User: How can a nanobody grip a site where greasy side chains sit among charged ones and exposed backbone? The target is a RidA/YER057c/UK114 family protein from Pseudomonadota.

Target sequence: MSINRISSNPRLSGAVTFADLVFLSGQVPGASTEVGAQTREVLEKIDVLLAEAGSDKDHLLSATIYLKDIGEDFAAMNEAWSAWLTPGQAPTRTTVQAELARPQVRVEITVIAARR

Starting nanobody: DVQLVESGGGLVQAGGSLRLSCAASGFTFSDYKMYWGRQAPGKGREWVSFINPDGSDTAYASSVKGRFTISRDNAKNTLYLQMNNLKPEDTALYYCAKIALLDDGSIDLSWGQGTQVTVSS

Computed backbone of the complex, before any changes:
């Protein structure tokens, strides 16, 4: 089985495919400060990487969502997440609080998907 | 300092053609994957096409495949989208973007202001 690495540097790949599986590095926001807007930005990046890997959000298998402050951010993140999904196509999901790499980052999301 | 300026949009009848341009400055254009996206009124932004740095690898959304062609001229720092056989559902604000892999595995998307394409039936 071949491994295909997409958007790579010496330390990591933005996406990796193996057989029918697609793995993404965690995506973080760039400019937005509010967690709902940050989540929409992250989901747009996920759409781009999935497309490059031959997948899409309707082929998600699993998602892990990291929040800086789950008490403050869960509701607004969920609103953006739910609006992005196609009804009936939700993946498995874990949502937890974590210390993220930069202070302004409130959300990071990684996904596993199937190829189309 | 990154600037992406789209042009070439306009009003066209169904079946017509347009060629969009994206003039890039403020970065080494030939080092980056480039991307066209579009946003129809009331909808989220969707990807349309991407092209790798040397132009050797391209991909298209299924809704535009066979009708749209992405290309780049690295000597002129310009990205193009040739759109043929346009349909009313192609009506949208079209954006170019550079895609960069960041040191944490996230990608950075830098967008232009967009150029409006309107296809009348």
């Amino acid at each position: 089985m071949s491994i295909n690495r997409i958007s790579s540097n010496p330390r990591l790949s933005g996406a990796v495919t193996f057989a029918d599986l697609v793995f993404l590095s965690g995506q973080v926001p760039g400019a937005s400060t509010e967690v709902g807007a940050q989540t929409r930005e992250v989901l747009e990046k996920i759409d781009v990487l999935l497309a490059e890997a031959g997948s899409d959000k309707d082929h998600l298998l699993s998602a892990t969502i990291y929040l800086k402050d789950i008490g403050e951010d869960f509701a607004a993140m969920n609103e953006a997440w739910s609006a992005w999904l196609t009804p009936g196509q939700a993946p498995t999901r874990t949502t937890v609080q974590a210390e993220l790499a930069r202070p302004q980052v409130r959300v990071e999301i990684t996904v596993i998907a199937a190829r189309r | 300092d990154v600037q992406l300026v789209e042009s070439g949009g306009g009003l066209v009848q169904a079946g017509g053609s347009l060629r969009l341009s994206c003039a890039a400055s403020g970065f080494t254009f030939s080092d980056y994957k480039m991307y066209w996206g579009r946003q129809a009124p009331g909808k989220g932004r969707e990807w349309v096409s991407f092209i790798n740095p040397d132009g050797s690898d391209t991909a298209y959304a299924s809704s535009v495949k066979g009708r749209f062609t992405i290309s780049r001229d690295n000597a002129k720092n310009t990205l193009y989208l040739q759109m043929n056989n346009l349909k009313p559902e192609d009506t949208a604000l079209y954006y170019c973007a550079k895609i960069a892999l960041l040191d944490d595995g996230s990608i950075d998307l830098s967008w232009g202001q967009g150029t409006q394409v309107t296809v009348s039936s």

Model: It has to cover the nonpolar surface while giving partners to the polar groups it removes from water. All structures and binding effects here are computed predictions, not laboratory measurements. Numbering is sequential along each chain, without an antibody scheme.

One side of the target site is a helix bearing Glu44, Lys45, Val48, Leu49, Ala51 and Glu52. The other is mostly loops, including Ser7 to Leu12 and Ser25 to Val28. The binder's framework and its CDR1 and CDR2 loops meet the helix, while CDR3 spans both sides.

User: What does Leu109Ile do in the binder's CDR3?

Model: It gives a predicted gain and is kept. Leucine rests against target Glu44, Lys45 and Val48, whereas isoleucine touches only Lys45 and Val48. Hydrogen bonds appear from binder Tyr35 to target Glu52 and from binder Trp111 to target Glu44, so the different branching may help neighbours settle against the helix.

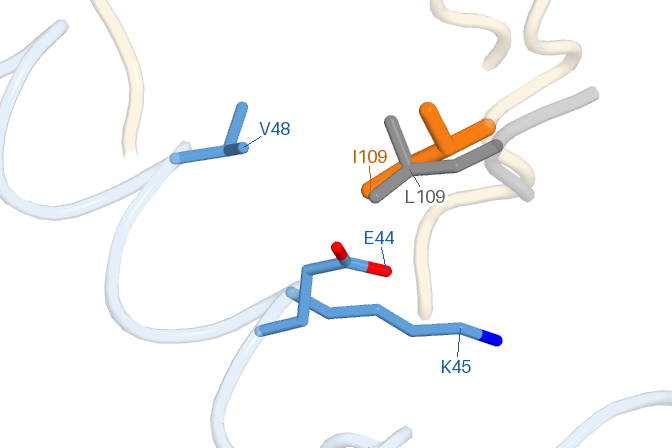
Leu109Ile beside target Glu44, Lys45 and Val48, with the old side chain gray, the new one orange and target residues blue. Dashes in these pictures mark polar contacts in a single prediction; the discussion ignores those that don't recur across predictions.

User: And Gly105Ser, in the same loop?

Model: It ranks worse, so glycine stays. Serine preserves the backbone hydrogen bond to target Gln27, and adds contact with Leu12 and a hydrogen bond to the Gly26 backbone. These contacts don't explain the loss; perhaps the loop needs a conformation that glycine adopts more easily.

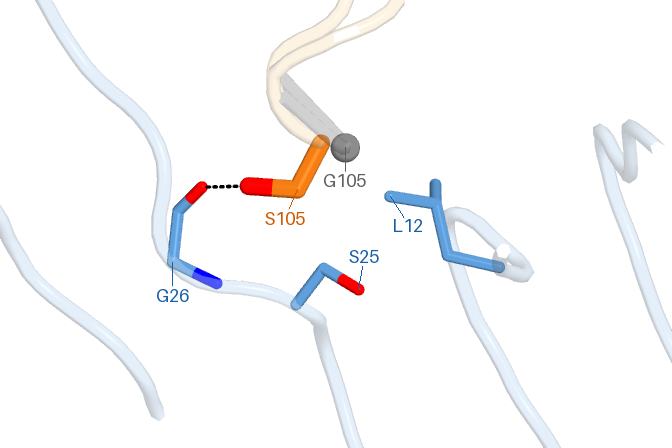
Gly105Ser with target Leu12, Ser25 and Gly26.

User: How does Tyr35His in CDR1 fare?

Model: The modelled interaction gets stronger, and His35 joins Ile109 in the best design so far. Like tyrosine, histidine touches target Val48 and hydrogen-bonds to Glu52, but it also lies against that glutamate. The smaller polar ring probably fits this part of the helix more closely.

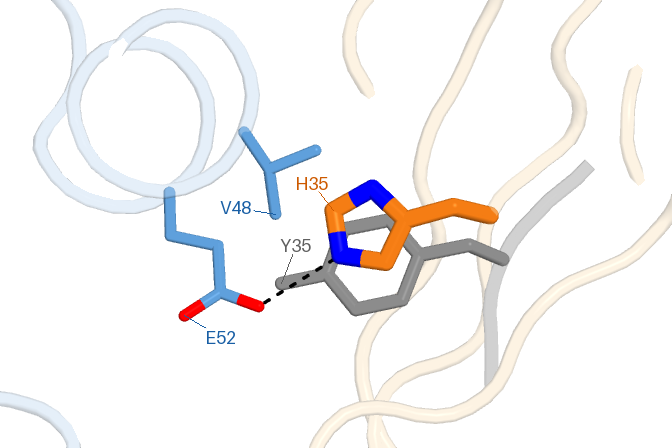
Tyr35His with target Val48 and Glu52.

User: What about His35Tyr + Ile107Val + Ile109Leu?

Model: This is a large predicted loss, and the variant is dropped. Tyr35 lacks histidine's interactions with target Glu52. In CDR3, Val107 keeps the backbone hydrogen bonds to target Gln27 and Lys45 but no longer reaches Val48, which binder Leu109 now touches. Because two earlier gains are undone at once, valine's own cost is unclear.

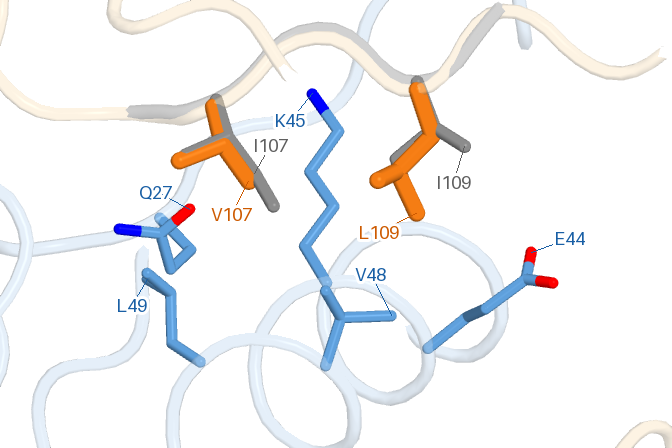
Ile107Val and Ile109Leu with target Gln27, Glu44, Lys45, Val48 and Leu49.

User: What happens with Phe50Tyr in CDR2?

Model: It ranks about the same, and phenylalanine stays. The ring still lies against target Glu52 but loses contact with Ala51, and the added hydroxyl finds no hydrogen bond to the target.

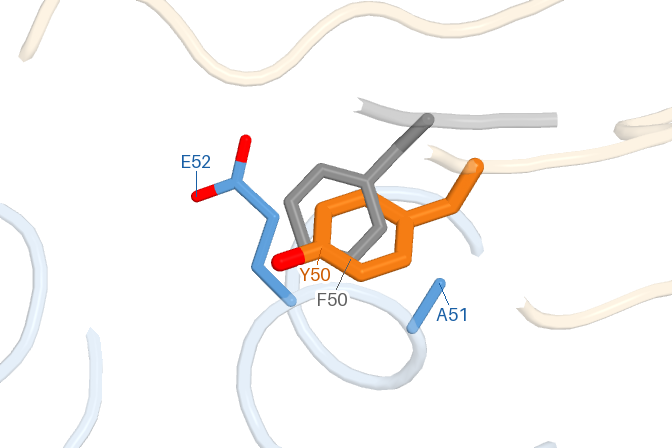
Phe50Tyr with target Ala51 and Glu52.

User: And Asp104Leu in CDR3?

Model: Predicted binding is essentially unchanged, so aspartate remains. Although Asp104 pairs with target Arg102 in the starting design, by now it only grazes target Leu12, Gly26 and Val28. Leucine is similarly peripheral, which may be why trading charge for a greasy side chain matters little.

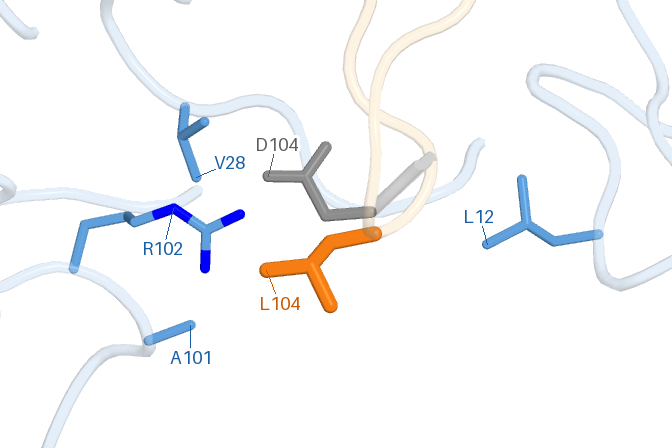
Asp104Leu with target Leu12, Val28, Ala101 and Arg102.

User: What does Leu101Thr do, also in CDR3?

Model: The ranking holds about level, and the change is not adopted. Leucine lies along target Ser7, Ser8, Asn9 and Leu12, while threonine reaches only Ser7. Leucine's broader contact with this largely polar stretch apparently adds little.

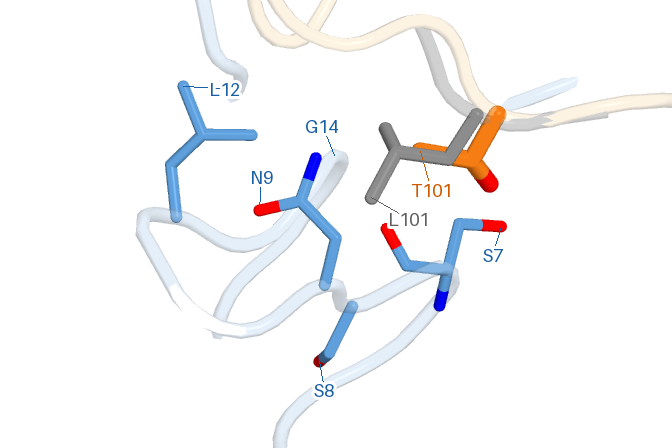
Leu101Thr with target Ser7, Ser8, Asn9, Leu12 and Gly14.

User: How about Ile99Tyr + Leu101Gln + Asp103Met?

Model: This variant is expected to be a stronger binder, and all three CDR3 changes carry forward. Tyr99 retains isoleucine's contacts with target Val48 and Glu52, extends to Ser7 and Leu49, and hydrogen-bonds to Glu52. Gln101 still touches target Ser7 and Leu12, and adds hydrogen bonds to Ser7 and the Gly14 backbone.

Met103 gives up aspartate's salt bridge and backbone hydrogen bond to target Arg11 and lies along Asn9, Pro10 and Arg11. The backbone of binder Leu102 also bonds to target Asn9. The polar loop and helix both seem better matched, but no single change can take the credit.

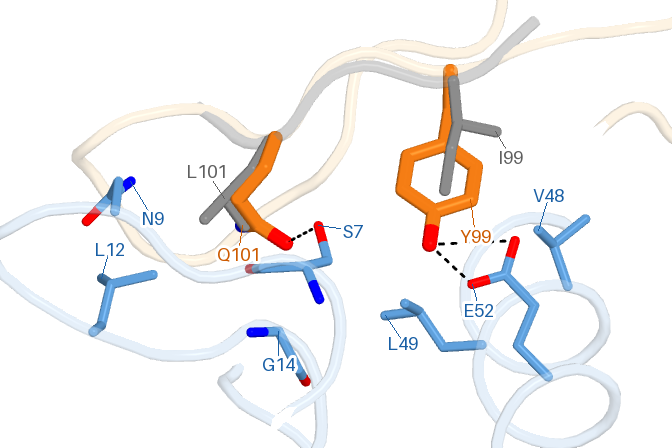
Leu101Gln and Ile99Tyr with target Ser7, Leu12, Gly14, Val48, Leu49 and Glu52.

User: What comes of Ile107Trp?

Model: The modelled interaction gets much weaker, so isoleucine stays. Isoleucine nestles against target Lys45, Val48 and Leu49, with its backbone bonded to Gln27 and Lys45. Tryptophan has a hydrogen bond to Gln27 but loses the Val48 contact and the bond to Lys45. The binder shifts, and its Tyr99 leaves target Ser7 and Glu52, suggesting that the double ring is too bulky here.

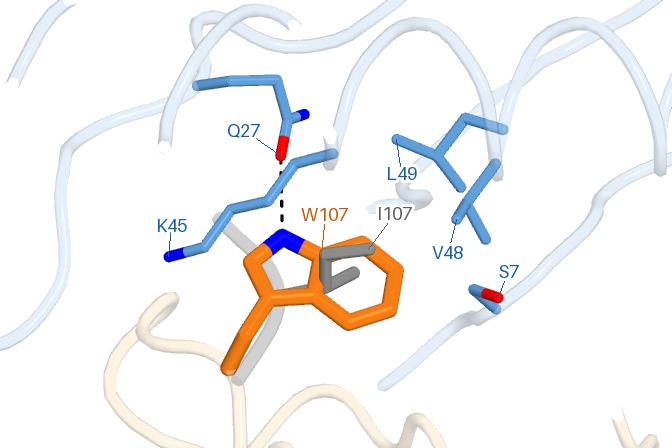
Ile107Trp with target Ser7, Gln27, Lys45, Val48 and Leu49.

User: And Gln101His + Gly105Thr + Ile107Val?

Model: It ranks far worse and is set aside. His101 has no stable target contact to replace glutamine's hydrogen bonds. Thr105 loses glycine's backbone bond to target Gln27, and Val107 again falls short of target Val48. Any of these could contribute.

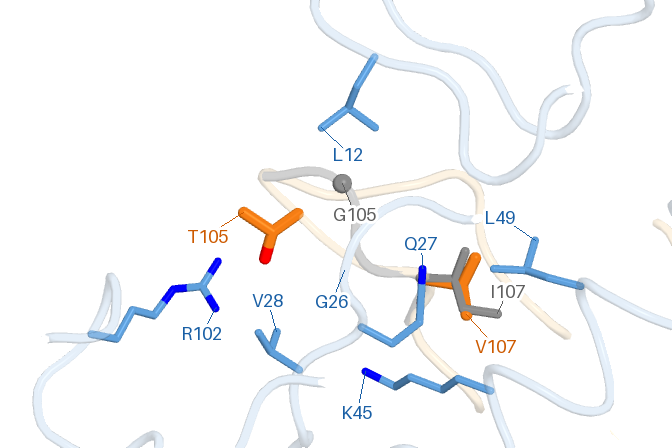
Ile107Val and Gly105Thr with target Leu12, Gly26, Gln27, Val28, Lys45 and Leu49.

User: What does His35Tyr do on its own?

Model: It brings a large predicted loss, and histidine is retained. Tyrosine touches target Val48 but gives up the contact and hydrogen bond with Glu52. Farther away, binder Tyr99 loses target Ser7, and binder Met103 loses target Pro10 and Arg11. Histidine thus ranks above tyrosine in two backgrounds, plausibly because the larger ring alters how the binder sits.

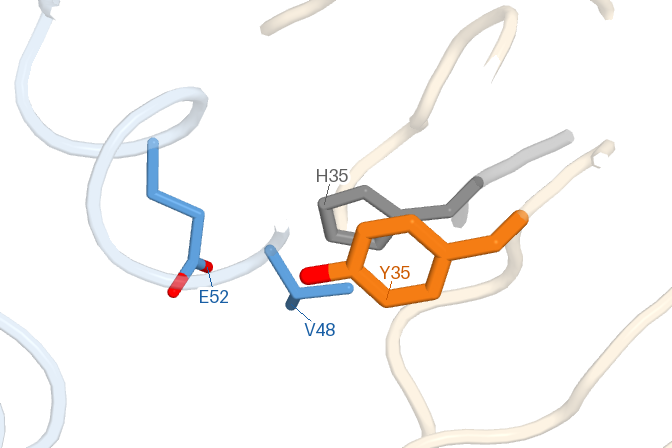
His35Tyr with target Val48 and Glu52.

User: How does Leu102Asn + Met103Leu + Gly105Val compare?

Model: It is expected to be a much weaker binder and is not kept. Asn102 touches target Asn9, but the backbone bond to that residue passes to binder Leu103, which lacks methionine's broad contact. Val105 meets target Val28 and loses the bond to Gln27. New salt bridges, from binder Asp104 to target Arg11 and binder Asp108 to target Lys45, evidently don't compensate. The individual costs can't be separated here.

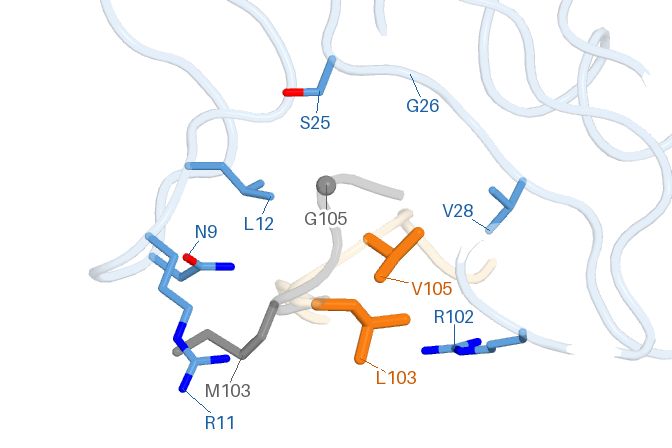
Met103Leu and Gly105Val with target Asn9, Arg11, Leu12, Gly26 and Val28.

User: What about Phe50Val + Leu102Lys + Asp104Glu?

Model: The result is a predicted loss, so the best design so far stands. Val50 keeps target Ala51 but loses Glu52. Lys102 gives up the backbone bond to target Asn9 and puts a positive charge near target Arg102, while Glu104 stays peripheral. Binder Lys33 also loses its salt bridge to target Glu52. Repulsion and a looser hold on Glu52 are both plausible causes.

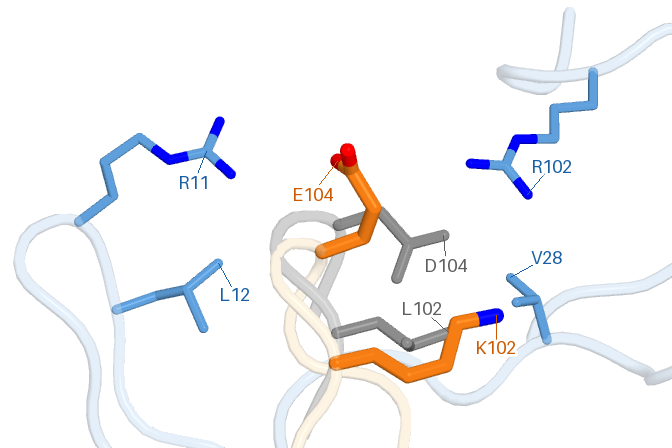
Asp104Glu and Leu102Lys with target Arg11, Leu12, Val28 and Arg102.

User: And Gln101Thr + Gly105Tyr + Ile107Asp?

Model: This variant ranks far worse and is discarded. Its placement on the target is too uncertain for contacts to be read. Chemically, it shortens a hydrogen-bonding side chain, replaces glycine with a large ring and puts charge where isoleucine covered nonpolar surface, but these are only possible explanations.

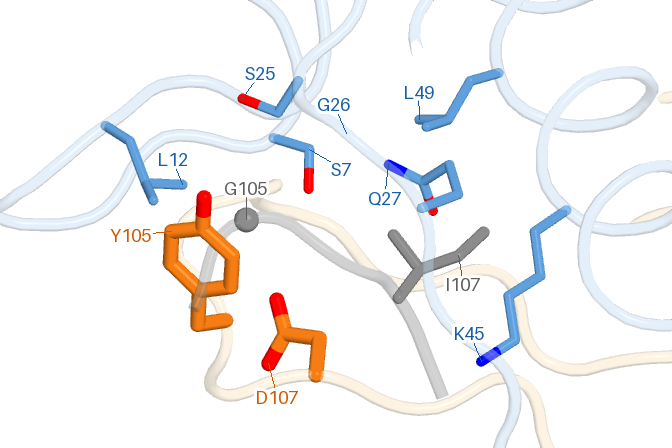
Gly105Tyr and Ile107Asp laid onto the earlier design's pose, with target Leu12, Gly26, Gln27, Lys45 and Leu49.

User: What happens with Gln101Asn?

Model: The modelled interaction becomes far weaker, and glutamine stays. Asparagine offers the same amide on a chain one carbon shorter. It still bonds to target Ser7 but misses Leu12 and the Gly14 backbone, and binder Leu102 loses its bond to target Asn9. Reach seems important in this version of the loop, even though shortening leucine to threonine was neutral in the earlier one.

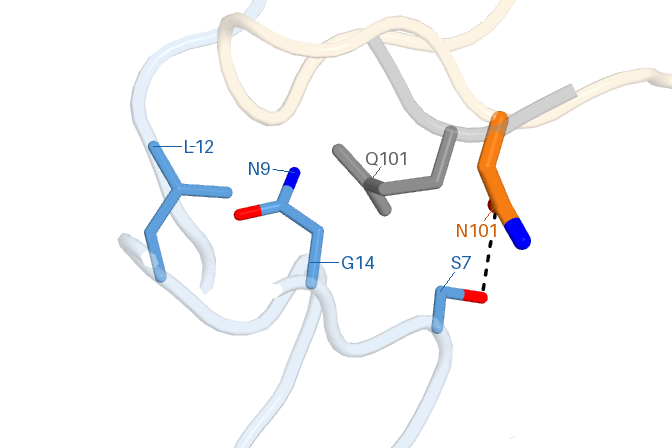
Gln101Asn with target Ser7, Asn9, Leu12 and Gly14.

User: And Met103Leu by itself?

Model: The predicted loss is large, so methionine remains. Where methionine lies along target Asn9, Pro10 and Arg11, leucine only brushes Asn9 and Leu12. Binder Gln101 also loses its hydrogen bond to target Ser7, though binder Tyr99 gains one. Both side chains are hydrophobic, so methionine's longer, unbranched shape is the likely difference.

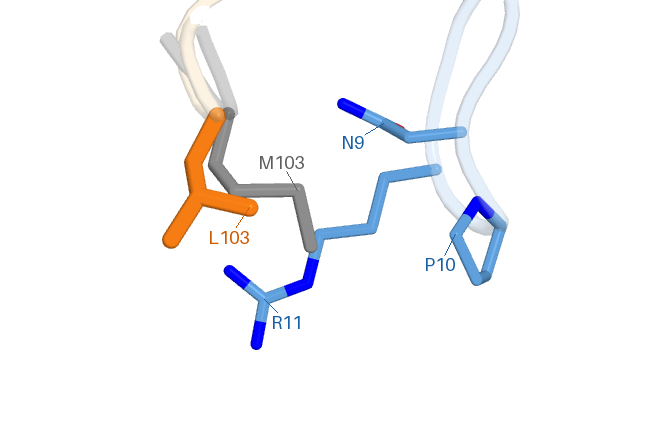
Met103Leu with target Asn9, Pro10 and Arg11.

User: Which design comes out best overall?

Model: The one carrying Tyr35His + Ile99Tyr + Leu101Gln + Asp103Met + Leu109Ile. It ranks far better than the start, and its interface is predicted with confidence.

Final sequence: DVQLVESGGGLVQAGGSLRLSCAASGFTFSDYKMHWGRQAPGKGREWVSFINPDGSDTAYASSVKGRFTISRDNAKNTLYLQMNNLKPEDTALYYCAKYAQLMDGSIDISWGQGTQVTVSS

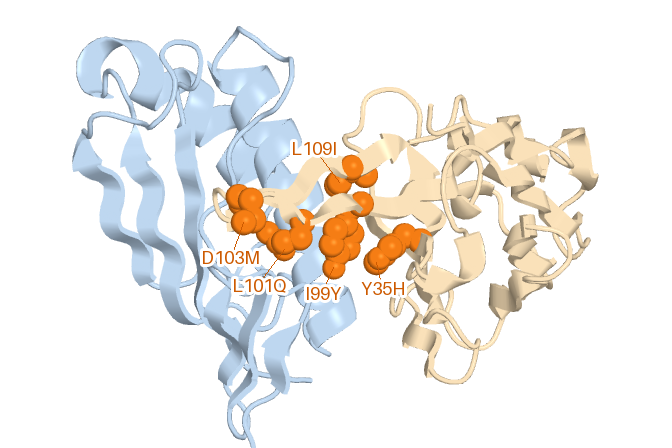
The whole final complex, with the target pale blue, the binder pale orange and side chains that differ from the start as orange spheres.

User: So what does this target want from a binder?

Model: Along the helix, the predictions favor covering target Val48 and Leu49 while supplying polar partners for Glu52. On the binder, that means a compact polar ring at His35 and a medium-sized hydrophobic side chain at Ile107, with isoleucine preferred to leucine at 109. Binder Tyr99 offers both a ring and a hydrogen bond, though its effect is never isolated. Binder Lys33 and Arg45 form salt bridges with target Glu52 and Glu44 respectively, but neither is varied.

Along the target's loops, the predictions favor reach and flexibility: binder Gln101 extends an amide to target Ser7 and Gly14, binder Met103 follows target Asn9 to Arg11, and binder Gly105, Ser106 and Ile107 hydrogen-bond to target Gln27. The binder tolerates tyrosine at 50 and leucine at 104 without predicted benefit.

The single changes argue against tyrosine at 35, asparagine at 101, leucine at 103, tryptophan at 107 and even a small side chain at 105. Positive charge at 102, and valine or aspartate at 107, also look unfavorable, though that evidence comes only from combined changes.